Engineer: What is the target, and where does the binder sit on it?

Analyst: It is a lyase from Sphingomonadales. The site is an acidic surface made of helices, loops and a short strand.

Engineer: The target sequence is: MTNESEEYRPPSAFLQQLIDEEPALSGSADADAKLAELIELTGDADPANRDWALLILGQSEVETPEVLAALVAGMDDEEHEAALEALIGVAMRAPALALPRVRELLDGDTVDSMALEAAAYVADPSLLPLLEAIGREVEDDDDVFTTVLAEAIEACTRGSAPETV

The starting design, a 77-residue minibinder, is: QRPRGHAVVFESGGKEIRTPFRELEEVIAFLRSLLESDDPERLRQIYDVSYNNPDEENEELQELIEEIKEKAEELEQ

Predicted starting complex, target first:
């Protein structure tokens, strides 16, 4: 261990390599093999490995049916963050598949700003009543949450997702 | 980017609000902003800061949480 500071990293050495090197996940036999191993790790027993794998897979440019299937399954992950990373990945690829879960989350007693991110990518105007109700119930003292909420309302009003960074 | 391994959670308007952050420094900056408040009700919102890195307790973070709690109690007297 060359660094004494503690940071969140997956136990998988493969995932650590992906995080550090950001290799291509399509366009060669080597990339195909990396993608297959990444997909496998979305079902790994270790929750940190699943969380990272779903994030990397969801944020990737790969649009194959196998990727989408892994992300859809990941929406049911028992780890809250992993499930939300998967949901965002589905929202970016197949908004109609993400919409029911987003609606369920926005109607709940707990609202995570990651669900608002997913709502922005879904960009379905039918979410506006839920988003606007959240806006009326929250106070203006969490600037981060209210900023993400405003973007989701704008995207759903527009009917189009925000540009990715 | 990194998964969001840190979160600030508090109750607002009858809902629980969860705001995950990717960097611990963002959580610290948010809590320092909260500490500047003179509203004891806002300061009393003691938040469960979730870490996906269970082998680490950040000393500055814990001191901030305790300082916020103490200021809220002081303002109520």

How do they meet?

Analyst: The binder's second strand pairs with the target backbone around Val111, while its N-terminal loop lies against target Tyr8 and Trp52. All structures and outcomes here are computed, not measured.

Engineer: What does p.Glu56Val do, in one of the binder's loops?

Analyst: The predicted effect is neutral. Neither glutamate nor valine keeps a steady contact with the target, so removing this charge seems to matter little. The starting design stays.

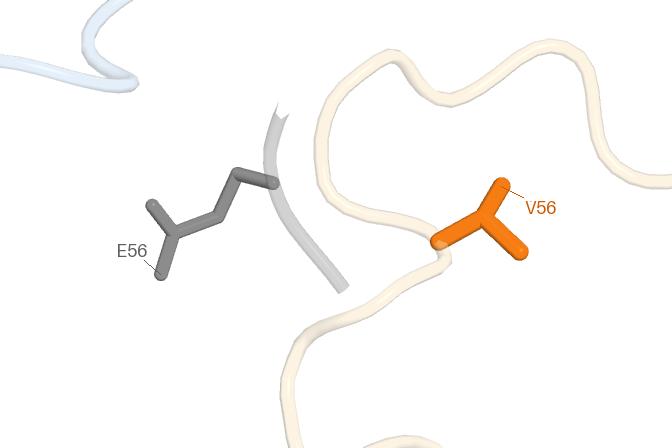
The p.Glu56Val edit, with the old binder laid onto the new pose and no target residue near enough to draw; close-ups show old side chains gray, new ones orange and target residues blue. Only one of the repeated predictions is pictured each time, with dashes for its possible hydrogen bonds; a bond that most other predictions lack is treated as absent in the text.

Engineer: How about p.Ser12Glu/p.Lys15Ser/p.Asn52Gly?

Analyst: This mutant ranks lower and has no reliable pose. Before, Ser12 and Lys15 hydrogen-bond to the target backbone at Glu139 and Gly108, and Asn52 touches target Tyr8 and Asp51. Adding an acid and removing a base plausibly suits this acidic surface poorly, but no single edit can be blamed.

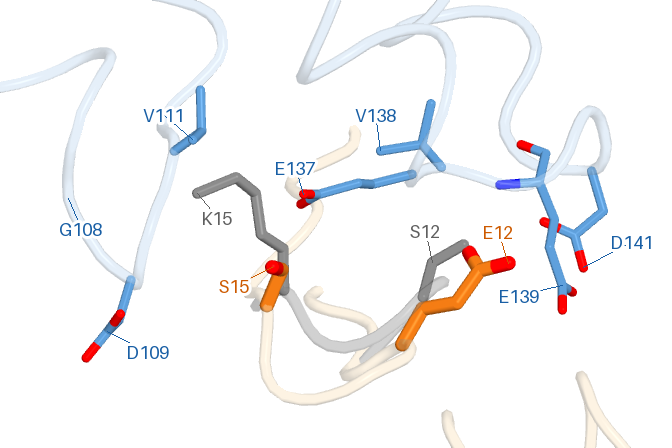
The p.Ser12Glu/p.Lys15Ser edits laid onto the earlier design's pose, near target Gly108, Val111, Glu139 and Asp141.

Engineer: And the loop edit p.Asn53Ser?

Analyst: It ranks about level with the starting design, which is kept. Asn53 rests against target Tyr8 and the shorter serine does not, suggesting that this contact is dispensable.

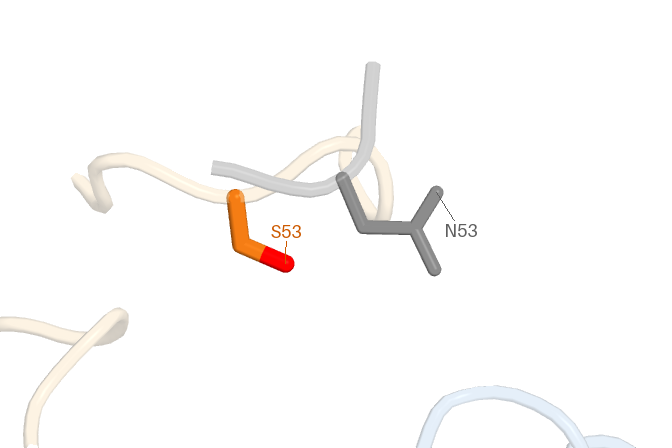
The p.Asn53Ser edit, with the old binder laid onto the new pose and no target residue close enough to show.

Engineer: What happens with p.Arg2Pro/p.Arg4Asp/p.Phe21Met?

Analyst: The combination is computed to be unfavorable, and its placement is uncertain. In the starting design, Arg2 and Arg4 form salt bridges with target Glu7 and Glu117, and Phe21 leans on target Val144. Neither proline nor aspartate can pair with an acid, and aspartate may be repelled, though the methionine could also contribute.

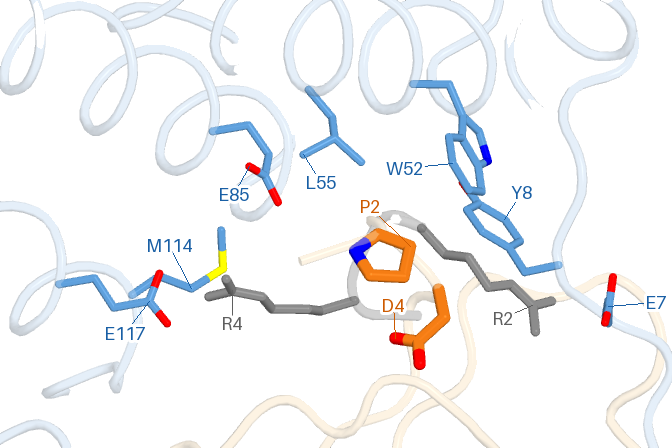
The p.Arg2Pro/p.Arg4Asp edits, with target Glu7, Trp52, Met114 and Glu117.

Engineer: What about p.Ser12Lys, on the first strand?

Analyst: The modelled interaction gets much stronger. Serine's hydrogen bond to the backbone of target Glu139 gives way to a salt bridge with target Asp141. Binder Arg42 also pairs with target Asp141 and Asp143, although a few contacts elsewhere fade. A long, positive side chain seems well matched to this acidic loop. This becomes the best design so far.

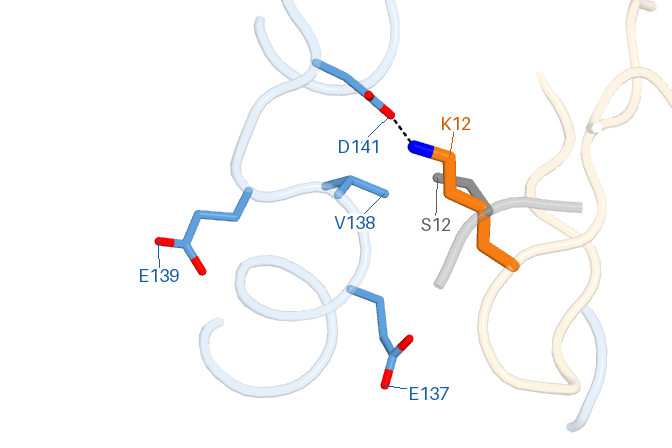
The p.Ser12Lys edit, with target Glu137, Val138, Glu139 and Asp141.

Engineer: Building on that, how does p.Thr19Ile/p.Asn52Ala fare?

Analyst: Its predicted effect is positive, and both edits are carried forward. On the second strand, Thr19 touches target Val144, whereas isoleucine reaches target Phe145 too. Binder Phe30 also meets Val144, while the alanine gives up asparagine's contact with target Tyr8. Better coverage of a hydrophobic patch is a reasonable explanation, but neither edit is tested alone.

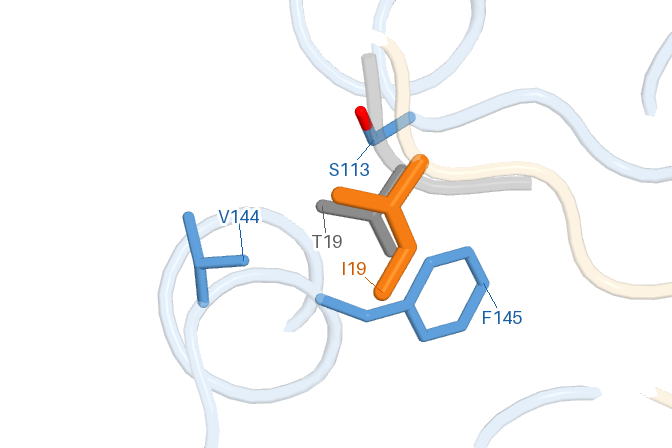
The p.Thr19Ile edit, with target Ser113, Val144 and Phe145.

Engineer: What comes of p.Arg4Tyr/p.Glu56Tyr?

Analyst: The mutant ranks below the best design so far. Tyr4 keeps arginine's contact with target Met114 but loses its salt bridges to target Glu85 and Glu117. Tyr56 gains a contact with target Glu6. The lost charge pairing may outweigh that gain.

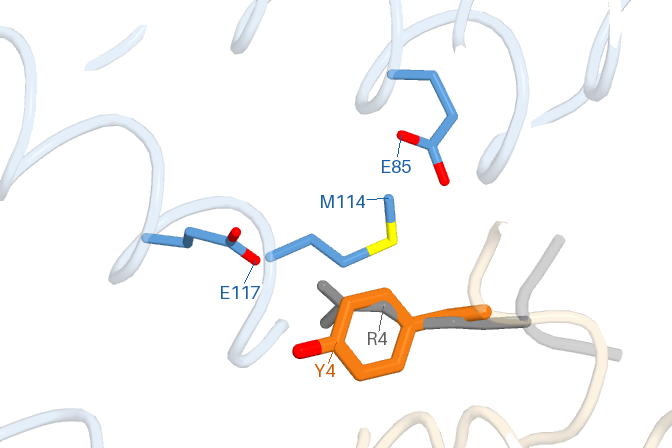
The p.Arg4Tyr edit, with target Glu85, Met114 and Glu117.

Engineer: And p.Ile17Trp/p.Ala52Leu?

Analyst: The modelled interaction gets weaker. Ile17, on the second strand, touches target Phe145, and tryptophan adds target Val111, Ile134, Glu137 and Val138. Leu52 reaches target Tyr8. However, binder Lys15 loses its hydrogen bond to target Gly108, and Phe21 leaves target Val144. The added bulk may disturb the strand's fit, so more contacts need not mean a better design.

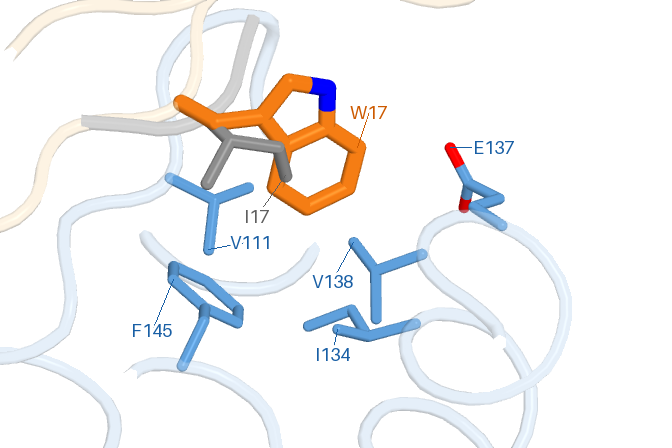
The p.Ile17Trp edit, with target Val111, Ile134, Glu137, Val138 and Phe145.

Engineer: Where does p.Gln1Leu/p.Phe30Ile rank?

Analyst: Far lower. At the N-terminus, leucine settles against target Leu55 and Gln59, which glutamine only grazes. In the first helix, Phe30 lies against target Asp143 and Val144, but isoleucine holds neither, and binder Arg42 loses its salt bridge to Asp143. Losing the ring's reach is the likelier cause, though the edits are not separated.

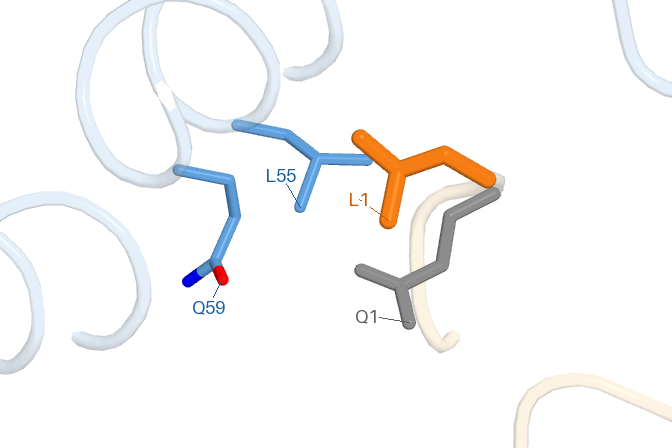
The p.Gln1Leu edit, with target Leu55 and Gln59.

Engineer: What about p.Phe21Tyr/p.Arg22Leu, both on the second strand?

Analyst: The pair is computed to be strongly unfavorable, with no dependable pose. Beforehand, Phe21 contacts target Val144 and Arg22 forms a salt bridge with target Glu85. Tyrosine's hydroxyl may suit a hydrophobic contact poorly, and leucine cannot pair with an acid. Either or both could be responsible.

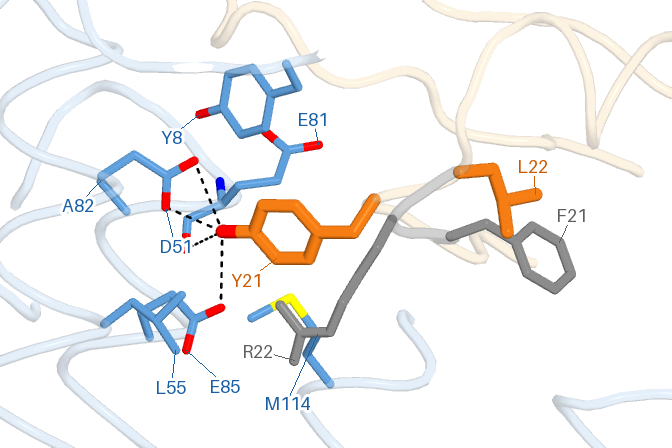
The p.Phe21Tyr/p.Arg22Leu edits, with target residues including Glu81, Glu85 and Met114.

Engineer: What does p.Arg18Ile do, on the same strand?

Analyst: The predicted effect is negative. Arginine touches target His80 and forms salt bridges with target Glu81 and Asp112. Isoleucine keeps the backbone hydrogen bonds to target Val111 and Ser113 and lies against target Thr110 and Asp112, but the salt bridges go and the binder shifts. In this setting, the new packing apparently fails to compensate.

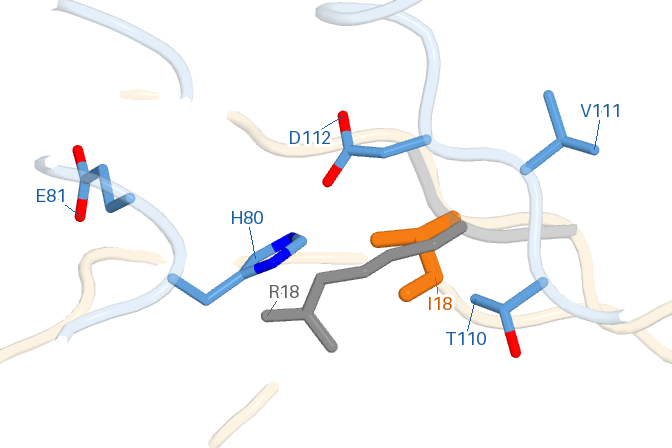
The p.Arg18Ile edit, with target His80, Glu81, Thr110, Val111 and Asp112.

Engineer: How does p.Pro3Gly/p.Arg4Gly turn out?

Analyst: It weakens the modelled interaction. Pro3 nestles among target Tyr8, Asp51, Trp52 and Leu55, while Arg4 engages target Glu85, Met114 and Glu117. The glycines only brush the surface, and binder Arg2 leaves target Trp52. Stripping both side chains probably costs the loop its stiffness as well as its grip.

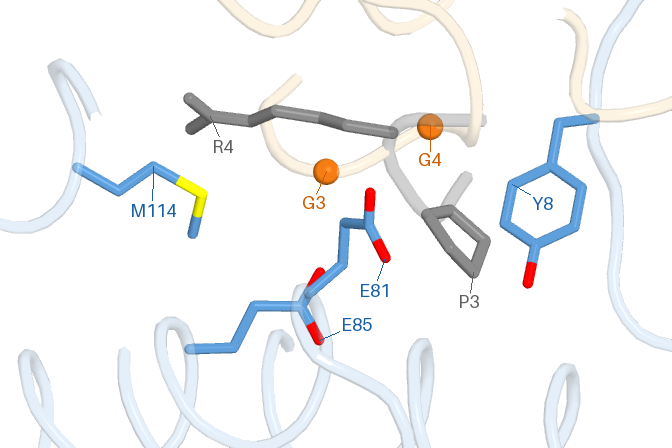
The p.Pro3Gly/p.Arg4Gly edits, with the old binder laid onto the new pose, beside target Tyr8, Glu81, Glu85 and Met114.

Engineer: And p.Arg4Tyr by itself?

Analyst: That ranks lower too. Tyrosine again touches target Met114 without the salt bridges to target Glu85 and Glu117. This edit alone is therefore enough to set the design back, which suggests that position 4 needs charge as well as packing.

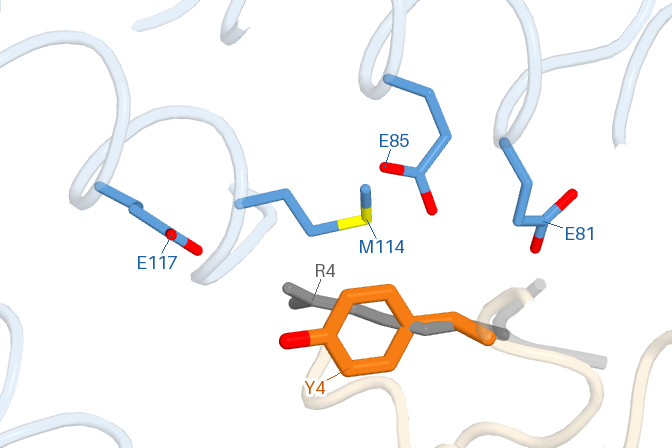
The p.Arg4Tyr edit, with target Glu81, Glu85, Met114 and Glu117.

Engineer: What is the result of p.Lys12His?

Analyst: It is computed to be unfavorable. Histidine keeps lysine's contact with target Val138 and hydrogen-bonds to target Asp141 and the backbone of target Glu137, but the salt bridge is gone. Being mostly uncharged at neutral pH, it seems a poorer partner for this loop, so Lys12 stays.

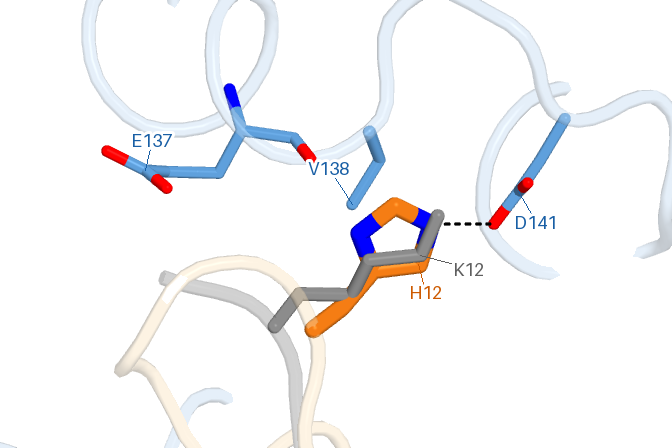
The p.Lys12His edit, with target Glu137, Val138 and Asp141.

Engineer: How about p.Glu16Thr/p.Arg18Ile/p.Ile46Leu?

Analyst: This mutant ranks higher and becomes the best design so far, with all three edits kept. Thr16 preserves the backbone pairing with target Asp109 and Val111 and still touches target Thr110, though glutamate's hydrogen bond to it goes. Ile18 again trades salt bridges for packing. Loop position 46 has no steady target contact before or after, and binder Ala52 now meets target Tyr8.

Engineer: Yet p.Arg18Ile alone ranks lower. Why the difference?

Analyst: The contacts do not settle it. Threonine favors strands, and removing Glu16 may ease repulsion from the acidic target while offsetting the charge lost with Arg18. Leu46 might act within the binder. The credit belongs to the combination.

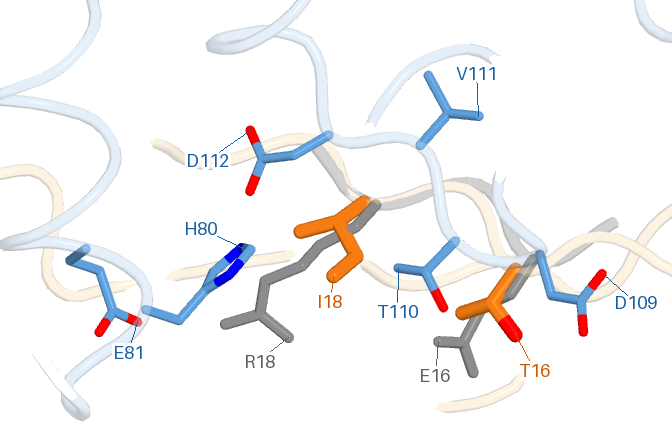
The p.Glu16Thr/p.Arg18Ile edits, with target Glu81, Asp109, Thr110, Val111 and Asp112.

Engineer: From there, what does p.Arg4Tyr/p.Lys15Arg/p.Glu56Tyr do?

Analyst: Its predicted effect is negative. Arg15 keeps lysine's hydrogen bond to the backbone of target Gly108, adds one to that of target Leu106, and forms a salt bridge with target Glu137. Tyr56 replaces a like-charge encounter with target Glu6 by a hydrogen bond. But Tyr4 loses the salt bridge to target Glu117, and that edit's earlier result makes it a suspect.

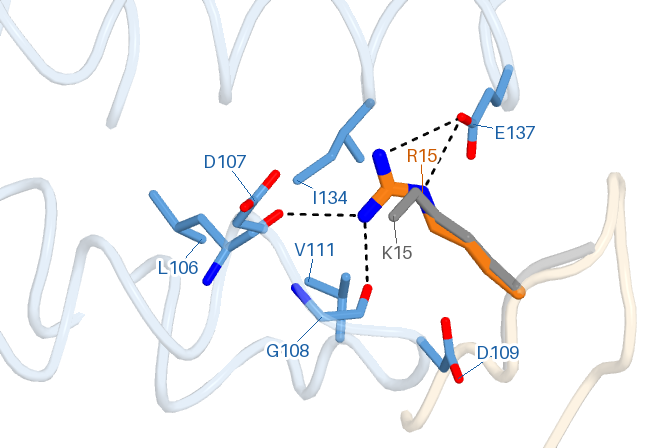
The p.Lys15Arg edit, with target Leu106, Gly108, Asp109, Val111 and Glu137.

Engineer: And p.Lys15Arg/p.Ser50Lys?

Analyst: The modelled interaction is weaker than in the best design so far. Arg15 again adds bonds to target Leu106 and Glu137, while position 50, on the third strand, has no steady contact as serine or lysine. Meanwhile, binder Lys12 and Arg42 both lose their salt bridges to target Asp141. Those may be worth more than the new bonds, but which edit disrupts them is unclear.

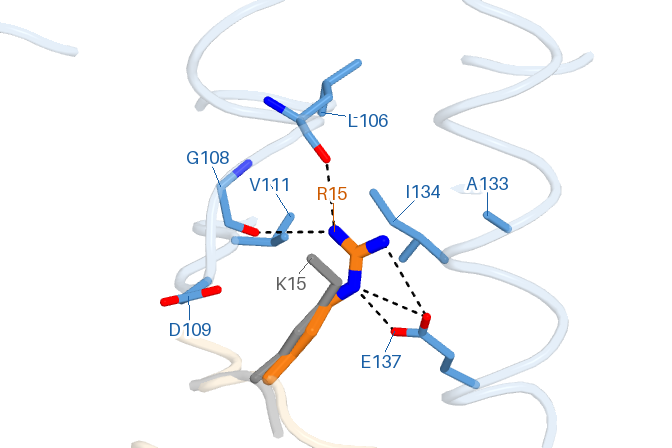
The p.Lys15Arg edit, with target Leu106, Gly108, Ile134 and Glu137.

Engineer: What does p.Lys12Gly do?

Analyst: It ranks much lower. Lysine lies against target Glu137 and pairs with target Asp141, whereas glycine holds no lasting contact. Binder Arg42 also loses its salt bridge to Asp141, and binder Asp39 comes near the like-charged target Glu139. Together with the serine and histidine results, this points to a need for positive charge here.

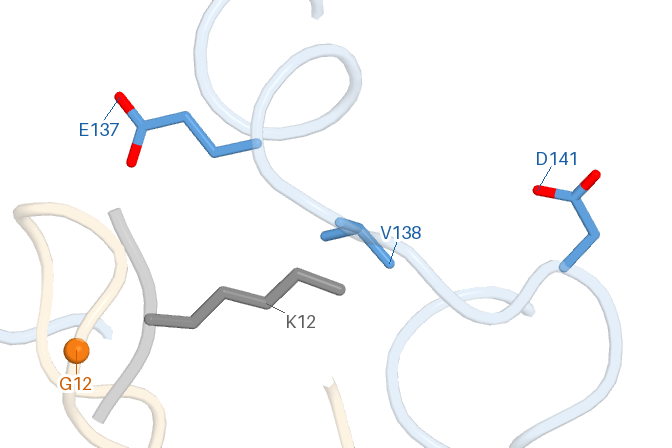
The p.Lys12Gly edit, with target Glu137, Val138 and Asp141.

Engineer: Which design is best overall?

Analyst: The one carrying p.Ser12Lys/p.Glu16Thr/p.Arg18Ile/p.Thr19Ile/p.Ile46Leu/p.Asn52Ala. It ranks far above the start, and its interface is predicted with confidence.

Its sequence is: QRPRGHAVVFEKGGKTIIIPFRELEEVIAFLRSLLESDDPERLRQLYDVSYANPDEENEELQELIEEIKEKAEELEQ

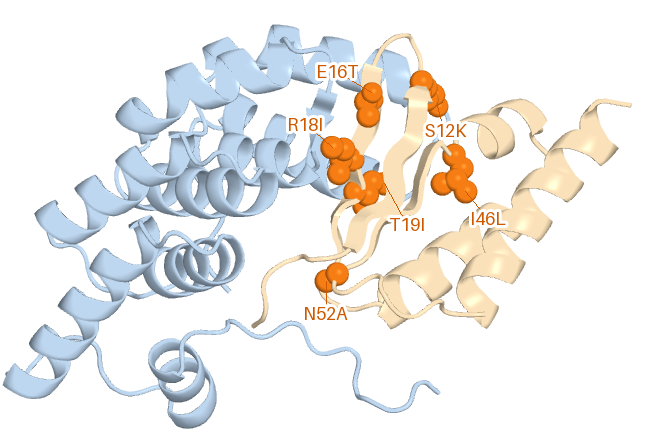
The whole final complex, with the target pale blue, the binder pale orange and side chains that differ from the start as orange spheres.

Engineer: So what does this target want from a binder?

Analyst: The predictions favor a paired strand with positive charges on either side. Binder positions 16 and 18 bond through their backbones to target Asp109, Val111 and Ser113. Threonine and isoleucine suit them when introduced together with Leu46, although Ile18 alone ranks lower.

The clearest preference is for lysine at position 12, facing target Asp141 with support from binder Arg42. Arginine is favored at position 4, facing target Glu117. Hydrophobic side chains supply much of the rest: Pro3 against target Tyr8 and Trp52, Ile17 and Ile19 against target Phe145, Phe21 against target Val144, and Phe30 by target Asp143. That evidence is less direct, since these positions change only alongside others.

The predictions argue against replacing Lys12 or Arg4 with uncharged residues and, more tentatively, against enlarging Ile17, shrinking Phe30, or altering Phe21 and Arg22 together. Positions 53 and 56 appear tolerant. Above all, they disfavor gaining contacts at the expense of the salt bridges to target Asp141 and Glu117.